# Mutations at the interface of a minibinder and a glycerol operon antiterminator

The target is the glycerol uptake operon antiterminator regulatory protein from Eubacteriales. The site brings together residues from both ends of its chain, forming a hydrophobic patch bordered by charged side chains and exposed backbone.

Target sequence: MKDLLELNPIICAIKSDEHLEDAANSDGDIVFLLNEDILNLKEKIDLLHNHNKKVFVHIDMITGISSSPIAVDYMKKELNLDGIITTKTNIVKRAIELDLKVVQRFFFIDSMSLDNAIESLRRVKPDAIEIMPGVIQKVIKKMNKTYPNIPIICGGLIDRKEEIINGLAAGAMAISTTDINMW

Starting design, a helical minibinder of 65 residues: MTLKEELIERLRAARGKSSEEFQRVIDELLELADQLSPEDKETVMEYFERYARYHERLDRAERRR

This is the structural model for those sequences.
């Protein structure tokens, strides 16, 4: 996971089909699928694989599939995806049991959010974490100090060069963005 | 730490720097890269090419604003 992220400081995050081809033709190797439904998901994964992309799917937001541990089993068995994205620790745990790469997303809205994330990571360690919203340098530095072996991705409305530079300078491994101008 | 690992770490650190600072890092590293085995040089050049394209992408996006 770490080597993949190191080579791909910008991750193409997609919320709709409008920019699927732009992500497929982008310079980076990694695509995050954030707002999917069960009907077209496999076709999108196959398209992106034909363009040599690694595909991560946000399992919490899939229309037609409940967000539960058994959904992880289905997705690994049937969809040939490279990994999943989830906020839920029970989903992270199931992905690890199945040897499926998992990115855990954390939202940092107050000081308790940081303490809760540190405690959650003590119990269950994903392959990477995504910090929301935006570039929060205090959180990046604290997480790198506390968990130096867990790569950090910054996400959430990142659309400025300065934000990307500041995130990587603070110790993030990659930046997830929906802004095609950054792809 | 090997020479390969040192050069990759310096390239990685330059992701959080300006395009001008990145270029200075590249100029310093090119002479050292000739000391690498062909296999190690290929790996280091992959990091260089990826980070050079990353800096160009950011500069392009800024010009469009």
């Amino acid at each position: 996971m770490k080597d993949l992220l190191e080579l791909n400081p910008i991750i193409c995050a997609i919320k709709s089909d409008e920019h699927l081809e732009d992500a497929a033709n982008s310079d980076g190797d990694i695509v995050f699928l954030l707002n999917e439904d069960i009907l077209n998901l496999k076709e999108k994964i196959d398209l992106l694989h034909n363009h040599n992309k690694k595909v991560f799917v946000h399992i919490d937001m899939i229309t037609g599939i409940s967000s539960s541990p058994i959904a992880v089993d289905y997705m690994k068995k049937e969809l040939n995806l490279d990994g999943i994205i989830t906020t839920k620790t029970n989903i992270v745990k199931r992905a690890i049991e199945l040897d499926l790469k998992v990115v855990q997303r954390f939202f940092f809205i107050d000081s308790m959010s940081l303490d809760n994330a540190i405690e959650s990571l003590r119990r269950v360690k994903p392959d990477a974490i995504e910090i929301m919203p935006g570039v929060i340098q205090k959180v990046i530095k604290k997480m790198n100090k506390t968990y130096p072996n867990i790569p950090i991705i910054c996400g959430g409305l990142i659309d400025r060069k300065e934000e990307i530079i500041n995130g990587l300078a603070a110790g993030a491994m990659a930046i997830s963005t929906t802004d095609i101008n950054m792809w | 730490m090997t020479l390969k690992e040192e050069l990759i770490e310096r390239l990685r650190a330059a992701r959080g720097k300006s395009s001008e600072e990145f270029q200075r890092v590249i100029d310093e590293l090119l002479e050292l890269a000739d000391q690498l085995s062909p296999e190690d040089k290929e790996t280091v050049m992959e990091y260089f090419e990826r980070y050079a394209r990353y800096h160009e992408r950011l500069d392009r996006a800024e010009r469009r604003r």

All structures and all changes in binding described here come from computation, not from experiment. Each mutant is made from, and compared with, the best design up to that point, called the template. Mutations are always in the binder.

## Helices 1 and 3 against the edges of the site

The first mutant combines R57Y and R60E in helix 3. In the template, R57 rests against target I10, D27 and W183, and R60 donates a hydrogen bond to the backbone of target W183. The mutant ranks worse. It cannot be placed reliably on the target, so its contacts are unknown. Removing positive charge near target D27 and the end of the target chain may be unfavorable, but neither mutation is tested alone.

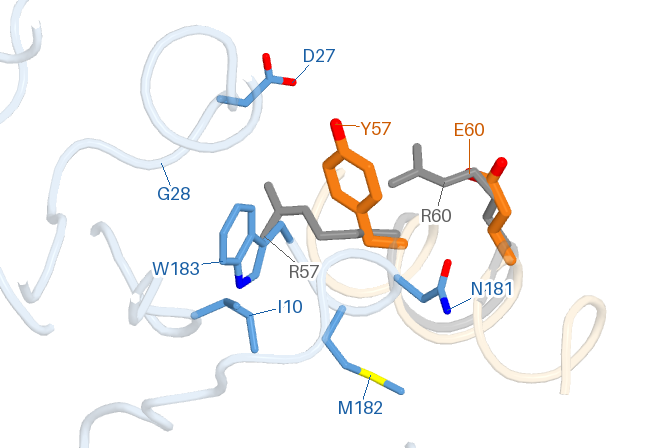
R57Y and R60E near target I10, D27 and W183, with old side chains in gray, new ones in orange and target residues in blue. Only one of the repeated predictions is pictured each time, with dashes for its possible hydrogen bonds; only those that persist from model to model count as bonds in the text.

R15P in helix 1 comes with E62D in helix 3. R15 hydrogen-bonds to the backbone of target E6 and M173 while lying across P9, L168 and M173; binder E62 forms a salt bridge with target K161, close to the like-charged E162. This pair also ranks worse, and no dependable binding mode emerges. Proline cannot supply arginine's hydrogen bonds and aspartate has less reach than glutamate, so either could be responsible.

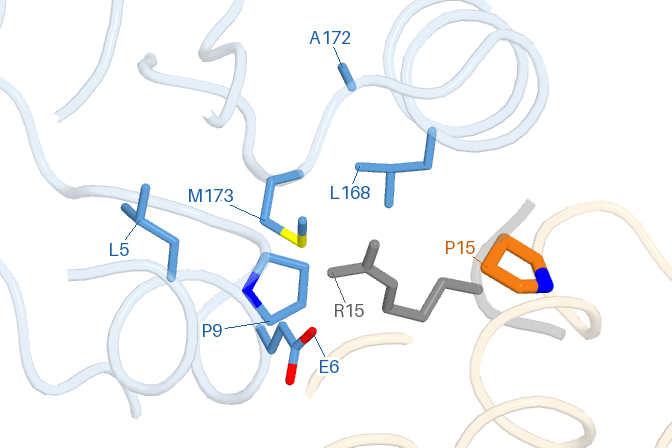
R15P, superimposed on the template's pose, with target E6, P9, L168 and M173.

The next mutant carries R12V in helix 1 and E46R in helix 3. R12 lies against target E6 and forms a salt bridge with it, while E46 contacts target L7. The result ranks better and becomes the template. V12 now only grazes target E6, R46 only grazes target L7, and binder E62 loses its salt bridge to target K161. These thinner contacts do not explain the gain. One possibility is that a positive charge at position 46 suits the acidic region around target D29.

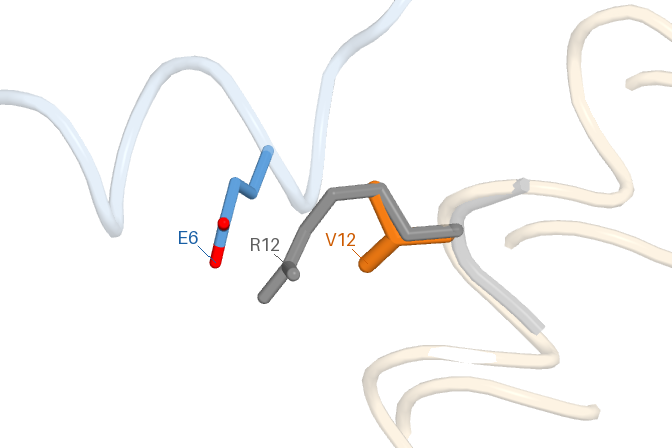
R12V beside target E6.

G16E alters the loop after helix 1, where glycine makes faint contact with target I165, L168 and A169. The mutant ranks far worse, with its position on the target unresolved. Glutamate probably brings both bulk and an unpaired charge against a hydrophobic surface, and the loop may also need glycine's backbone freedom.

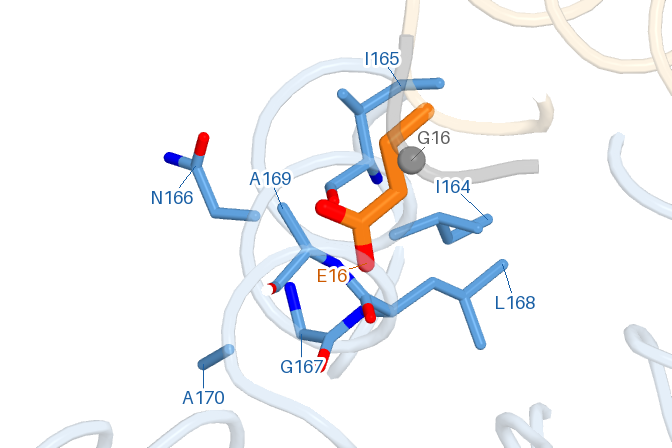
G16E, overlaid on the template's pose, with target I165, L168 and A169.

R15A is paired with R53Y. R15 bonds to the backbone of target E6 and M173 and covers target P9 and L168, while R53, in helix 3, forms a salt bridge with target D27. Together the mutations rank far worse and give no trustworthy model of the complex. Alanine cannot make those side-chain hydrogen bonds and tyrosine lacks the charge for the salt bridge, so both losses may contribute.

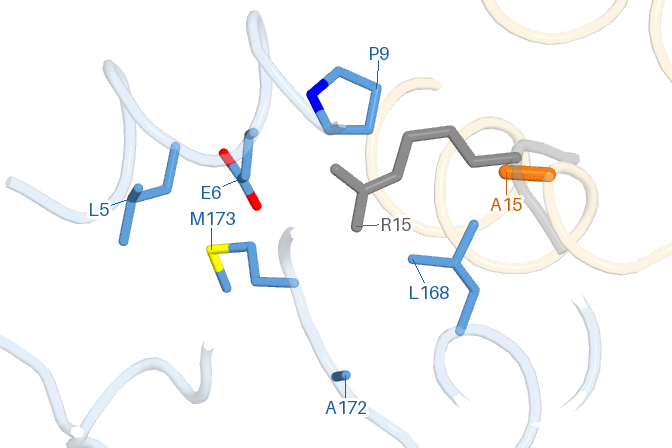
R15A among target E6, P9, L168 and M173.

## Around target K161 and the hydrophobic patch

D59P replaces a helix 3 aspartate that forms a salt bridge with target K161. It ranks far worse, and the binder's placement becomes uncertain. Besides removing the charge pair, proline lacks the backbone amide hydrogen that a helix uses, so it likely distorts a segment that carries much of the interface.

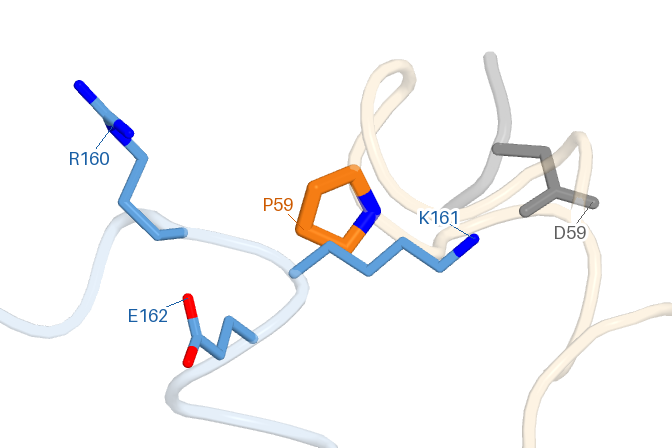
D59P, superimposed on the template's pose, with target R160, K161 and E162.

S19Q in helix 2 accompanies R65E at the binder's C-terminus. S19 lightly brushes target K161, and R65 lies against target R160 despite their shared charge. The combination ranks far worse. No reliable contacts are available to explain this. Glutamate might be expected to suit target R160, but target D159 is adjacent and could repel it; alternatively, the larger glutamine could crowd target K161.

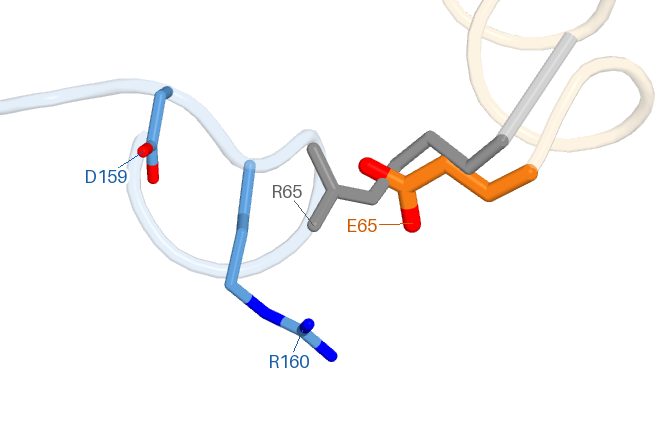
R65E beside target D159 and R160.

Another mutant joins Y54F with R65W. Y54, in helix 3, sits on the hydrophobic patch of target P9, I10, I164 and L168, and R65 contacts target R160. The ranking is about the same, so the template stays. F54 keeps the tyrosine's partners, while W65 spreads over target D159, R160, K161, I164 and M182 and hydrogen-bonds to D179. Binder V12 and Y47 settle against target E6, as R46 does against target L7, but R15 leaves target P9. The tyrosine hydroxyl appears dispensable and the broader contact of tryptophan brings no evident benefit, although opposing effects could cancel.

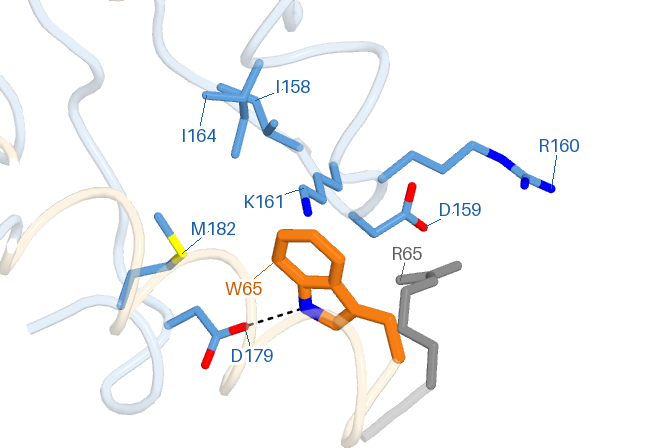
R65W with target D159, R160, K161, D179 and M182, the template binder overlaid on the mutant's pose.

## The target's backbone and acidic loop

R15Y changes only the arginine that bonds to the backbone of target E6 and M173 and rests on target P9 and L168. This mutant ranks far worse and has no well-defined binding mode. Here the loss can be assigned to position 15. A rigid aromatic ring offers nonpolar surface, but probably cannot imitate a long, flexible side chain whose tip donates hydrogen bonds to separate stretches of backbone.

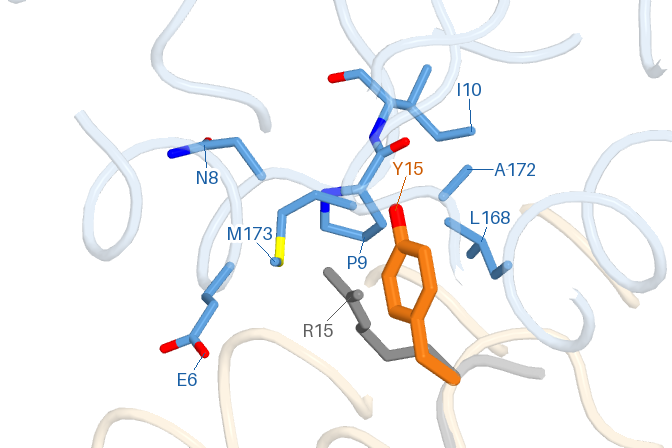
R15Y, placed on the template's pose, with target E6, P9, L168 and M173.

R53P replaces the helix 3 arginine that pairs with target D27. It too ranks far worse, leaving the arrangement of the complex in doubt. Loss of the salt bridge would fit both this result and the earlier mutant containing R53Y, though proline in mid-helix may do additional damage to the fold.

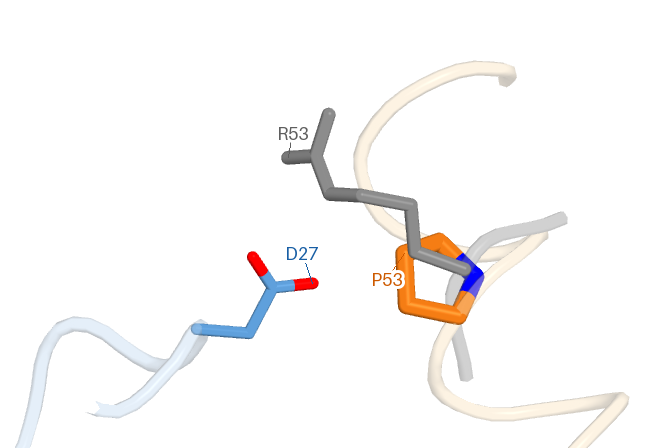
R53P, overlaid on the template's pose, beside target D27.

R50K and R64K exchange arginine for lysine at two points in helix 3. R50 contacts target L7, hydrogen-bonds to its backbone and to target N8, and forms a salt bridge with target D29; R64 just reaches target N181. The mutant ranks better, and both lysines are carried forward. K50 keeps the L7 packing, the N8 bond and the D29 salt bridge, but its backbone hydrogen bond moves from target L7 to D27. K64 remains peripheral. Elsewhere, binder V12 closes against target E6 and R57 gains a bond to the backbone of target M182. Lysine may fit the acidic loop more comfortably, but the two mutations are not separated.

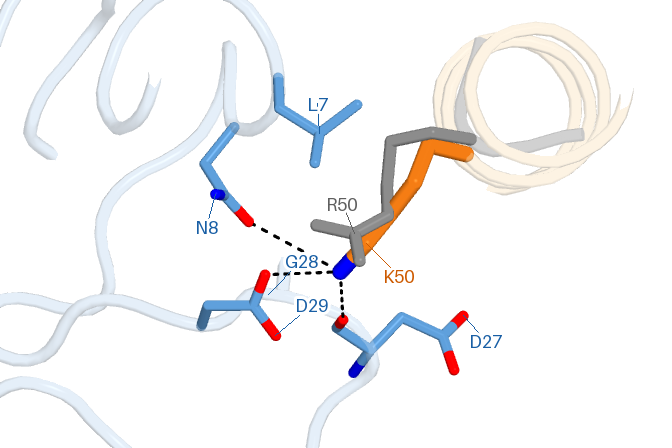
R50K with target L7, N8, D27 and D29.

## Along helix 3 and across to helix 1

Y54M replaces the tyrosine lying over target P9, I10, I164 and L168. This single mutation ranks far better and gives the new template. M54 contacts target P9, I10 and L168, but not I164. Binder L58 trades contact with target I165 for M182, S19 gains a hydrogen bond to target K161, and R57 loses its bond to the backbone of target M182. Since the mutant containing F54 makes little difference, the likely advantage is a slimmer, flexible side chain that lets the helix settle, more than the mere loss of a hydroxyl.

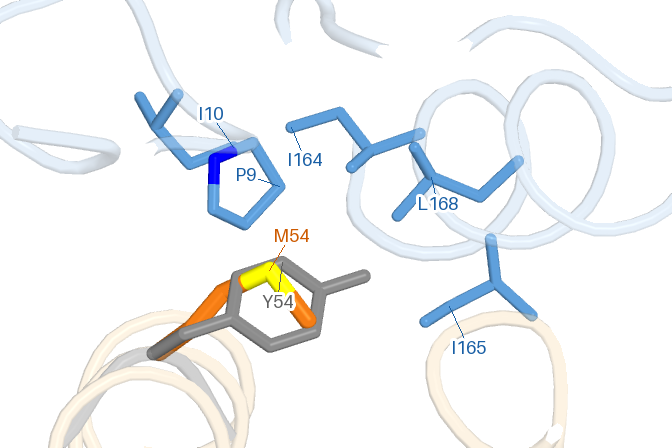
Y54M with target P9, I10, I164 and L168.

R46V and D59W are made together. R46 lies against target L7, and D59 forms its salt bridge with target K161. The pair ranks far worse. V46 scarcely reaches target L7, and W59 finds no lasting partner. Binder L58 shifts back from target M182 to I165, and E62 loses a hydrogen bond to the backbone of target K161. Weaker contacts at well-separated points on helix 3 plausibly unsettle it, though the share of each mutation is unknown.

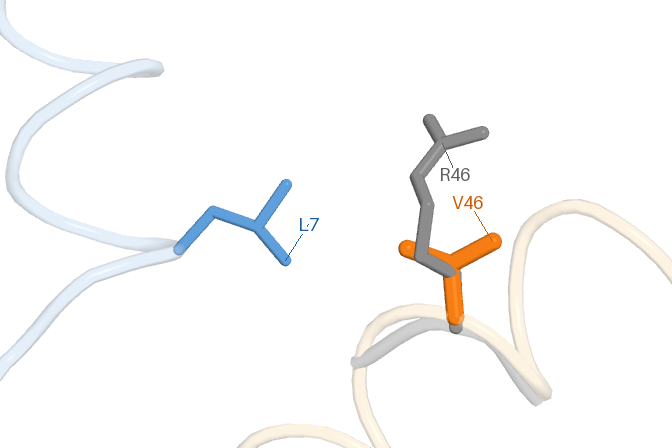
R46V beside target L7.

F48M changes a helix 3 residue that has no persistent contact with the target. The mutant ranks better and becomes the template. M48 likewise stays clear of the target, so the contacts offer no explanation. An effect on the packing of the binder's own helices is possible.

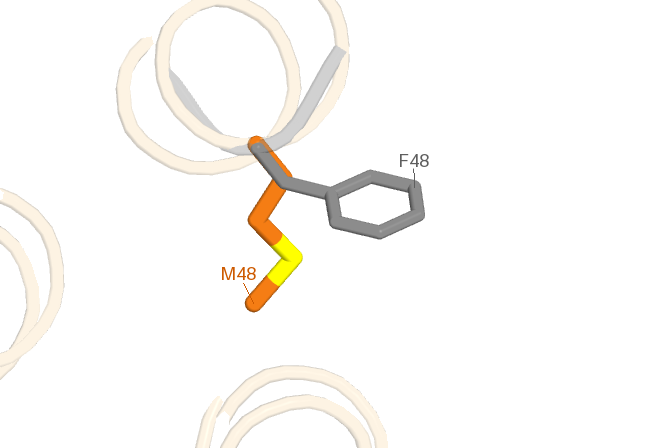
F48M, with no target residue near enough to be drawn.

R57P is combined with D59W. R57 forms a salt bridge with target D27, leans on target W183 and bonds to its backbone, while D59 pairs with target K161. This mutant ranks far worse and cannot be positioned with any certainty. Proline would remove the arginine's interactions and probably bend the helix, but D59W also occurs in another mutant that ranks far worse and may contribute here.

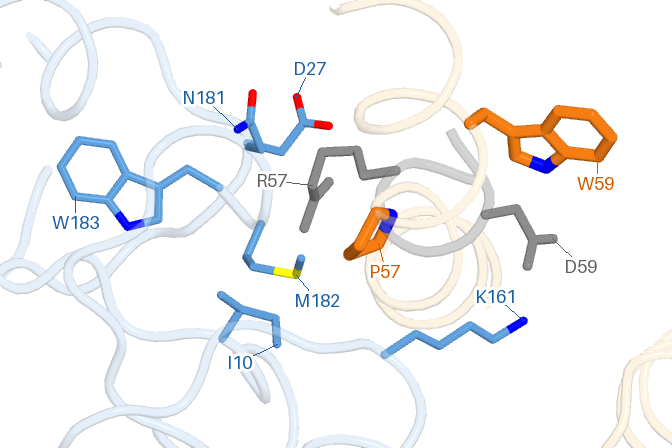
D59W and R57P, superimposed on the template's pose, with target D27, K161 and W183.

R15V comes with E62R. In this template, R15 bonds to the backbone of target E6, A172 and M173 and rests on L168 and M173. Binder E62 forms a salt bridge with target R160, lies against target K161 and bonds to its backbone. The result ranks far worse, with no reliable complex to inspect. Valine cannot replace the hydrogen bonds, a shortcoming consistent with the other substitutions at position 15, and R62 would likely be repelled by the target's basic residues.

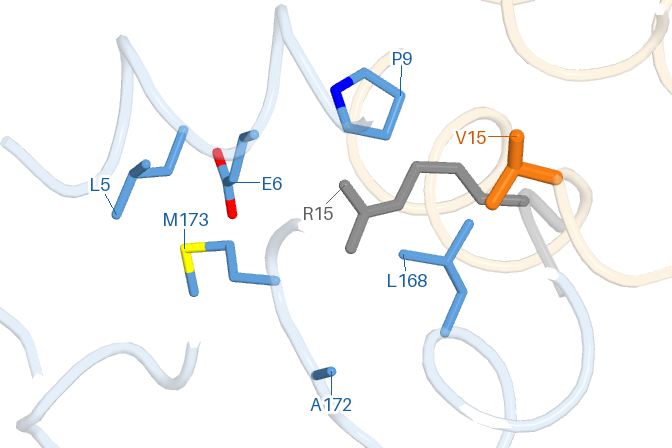
R15V, overlaid on the template's pose, with target E6, L168, A172 and M173.

## The interface as a whole

The best design carries R12V, E46R, F48M, R50K, Y54M and R64K. It ranks far better than the starting design, and its interface is predicted with confidence.

Final sequence: MTLKEELIERLVAARGKSSEEFQRVIDELLELADQLSPEDKETVMRYMEKYARMHERLDRAERKR

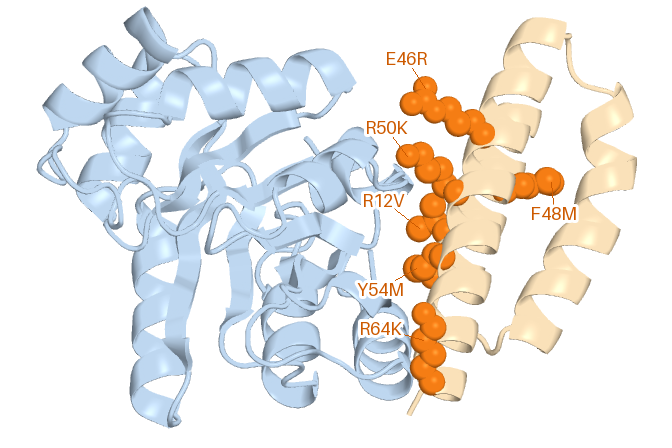
The final complex, with the target in pale blue, the binder in pale orange and side chains that differ from the start as orange spheres.

The predictions favor a binder that lays an unbroken helix 3 across the site, with nonpolar side chains at its center. Flexible methionine is preferred to tyrosine at position 54, over target P9, I10 and L168, with binder L58 alongside on target I164 and M182. Methionine is also favored at position 48, away from the target. From helix 1, arginine at position 15 reaches the backbone of target E6, A172 and M173, and glycine suits the neighboring position 16. Binder Y47 and Y51 cover target E6 and L7, although neither is varied.

Around this center, the predictions favor complementary charges: binder R46, K50, R53 and R57 toward target D27 and D29, and binder D59 and E62 toward target R160 and K161. Much of that evidence comes from paired mutations, so the pattern is firmer than any single assignment. The changes to avoid are replacing R15, putting a large charged residue at position 16, removing or reversing those complementary charges, and introducing proline into the helices that meet the target.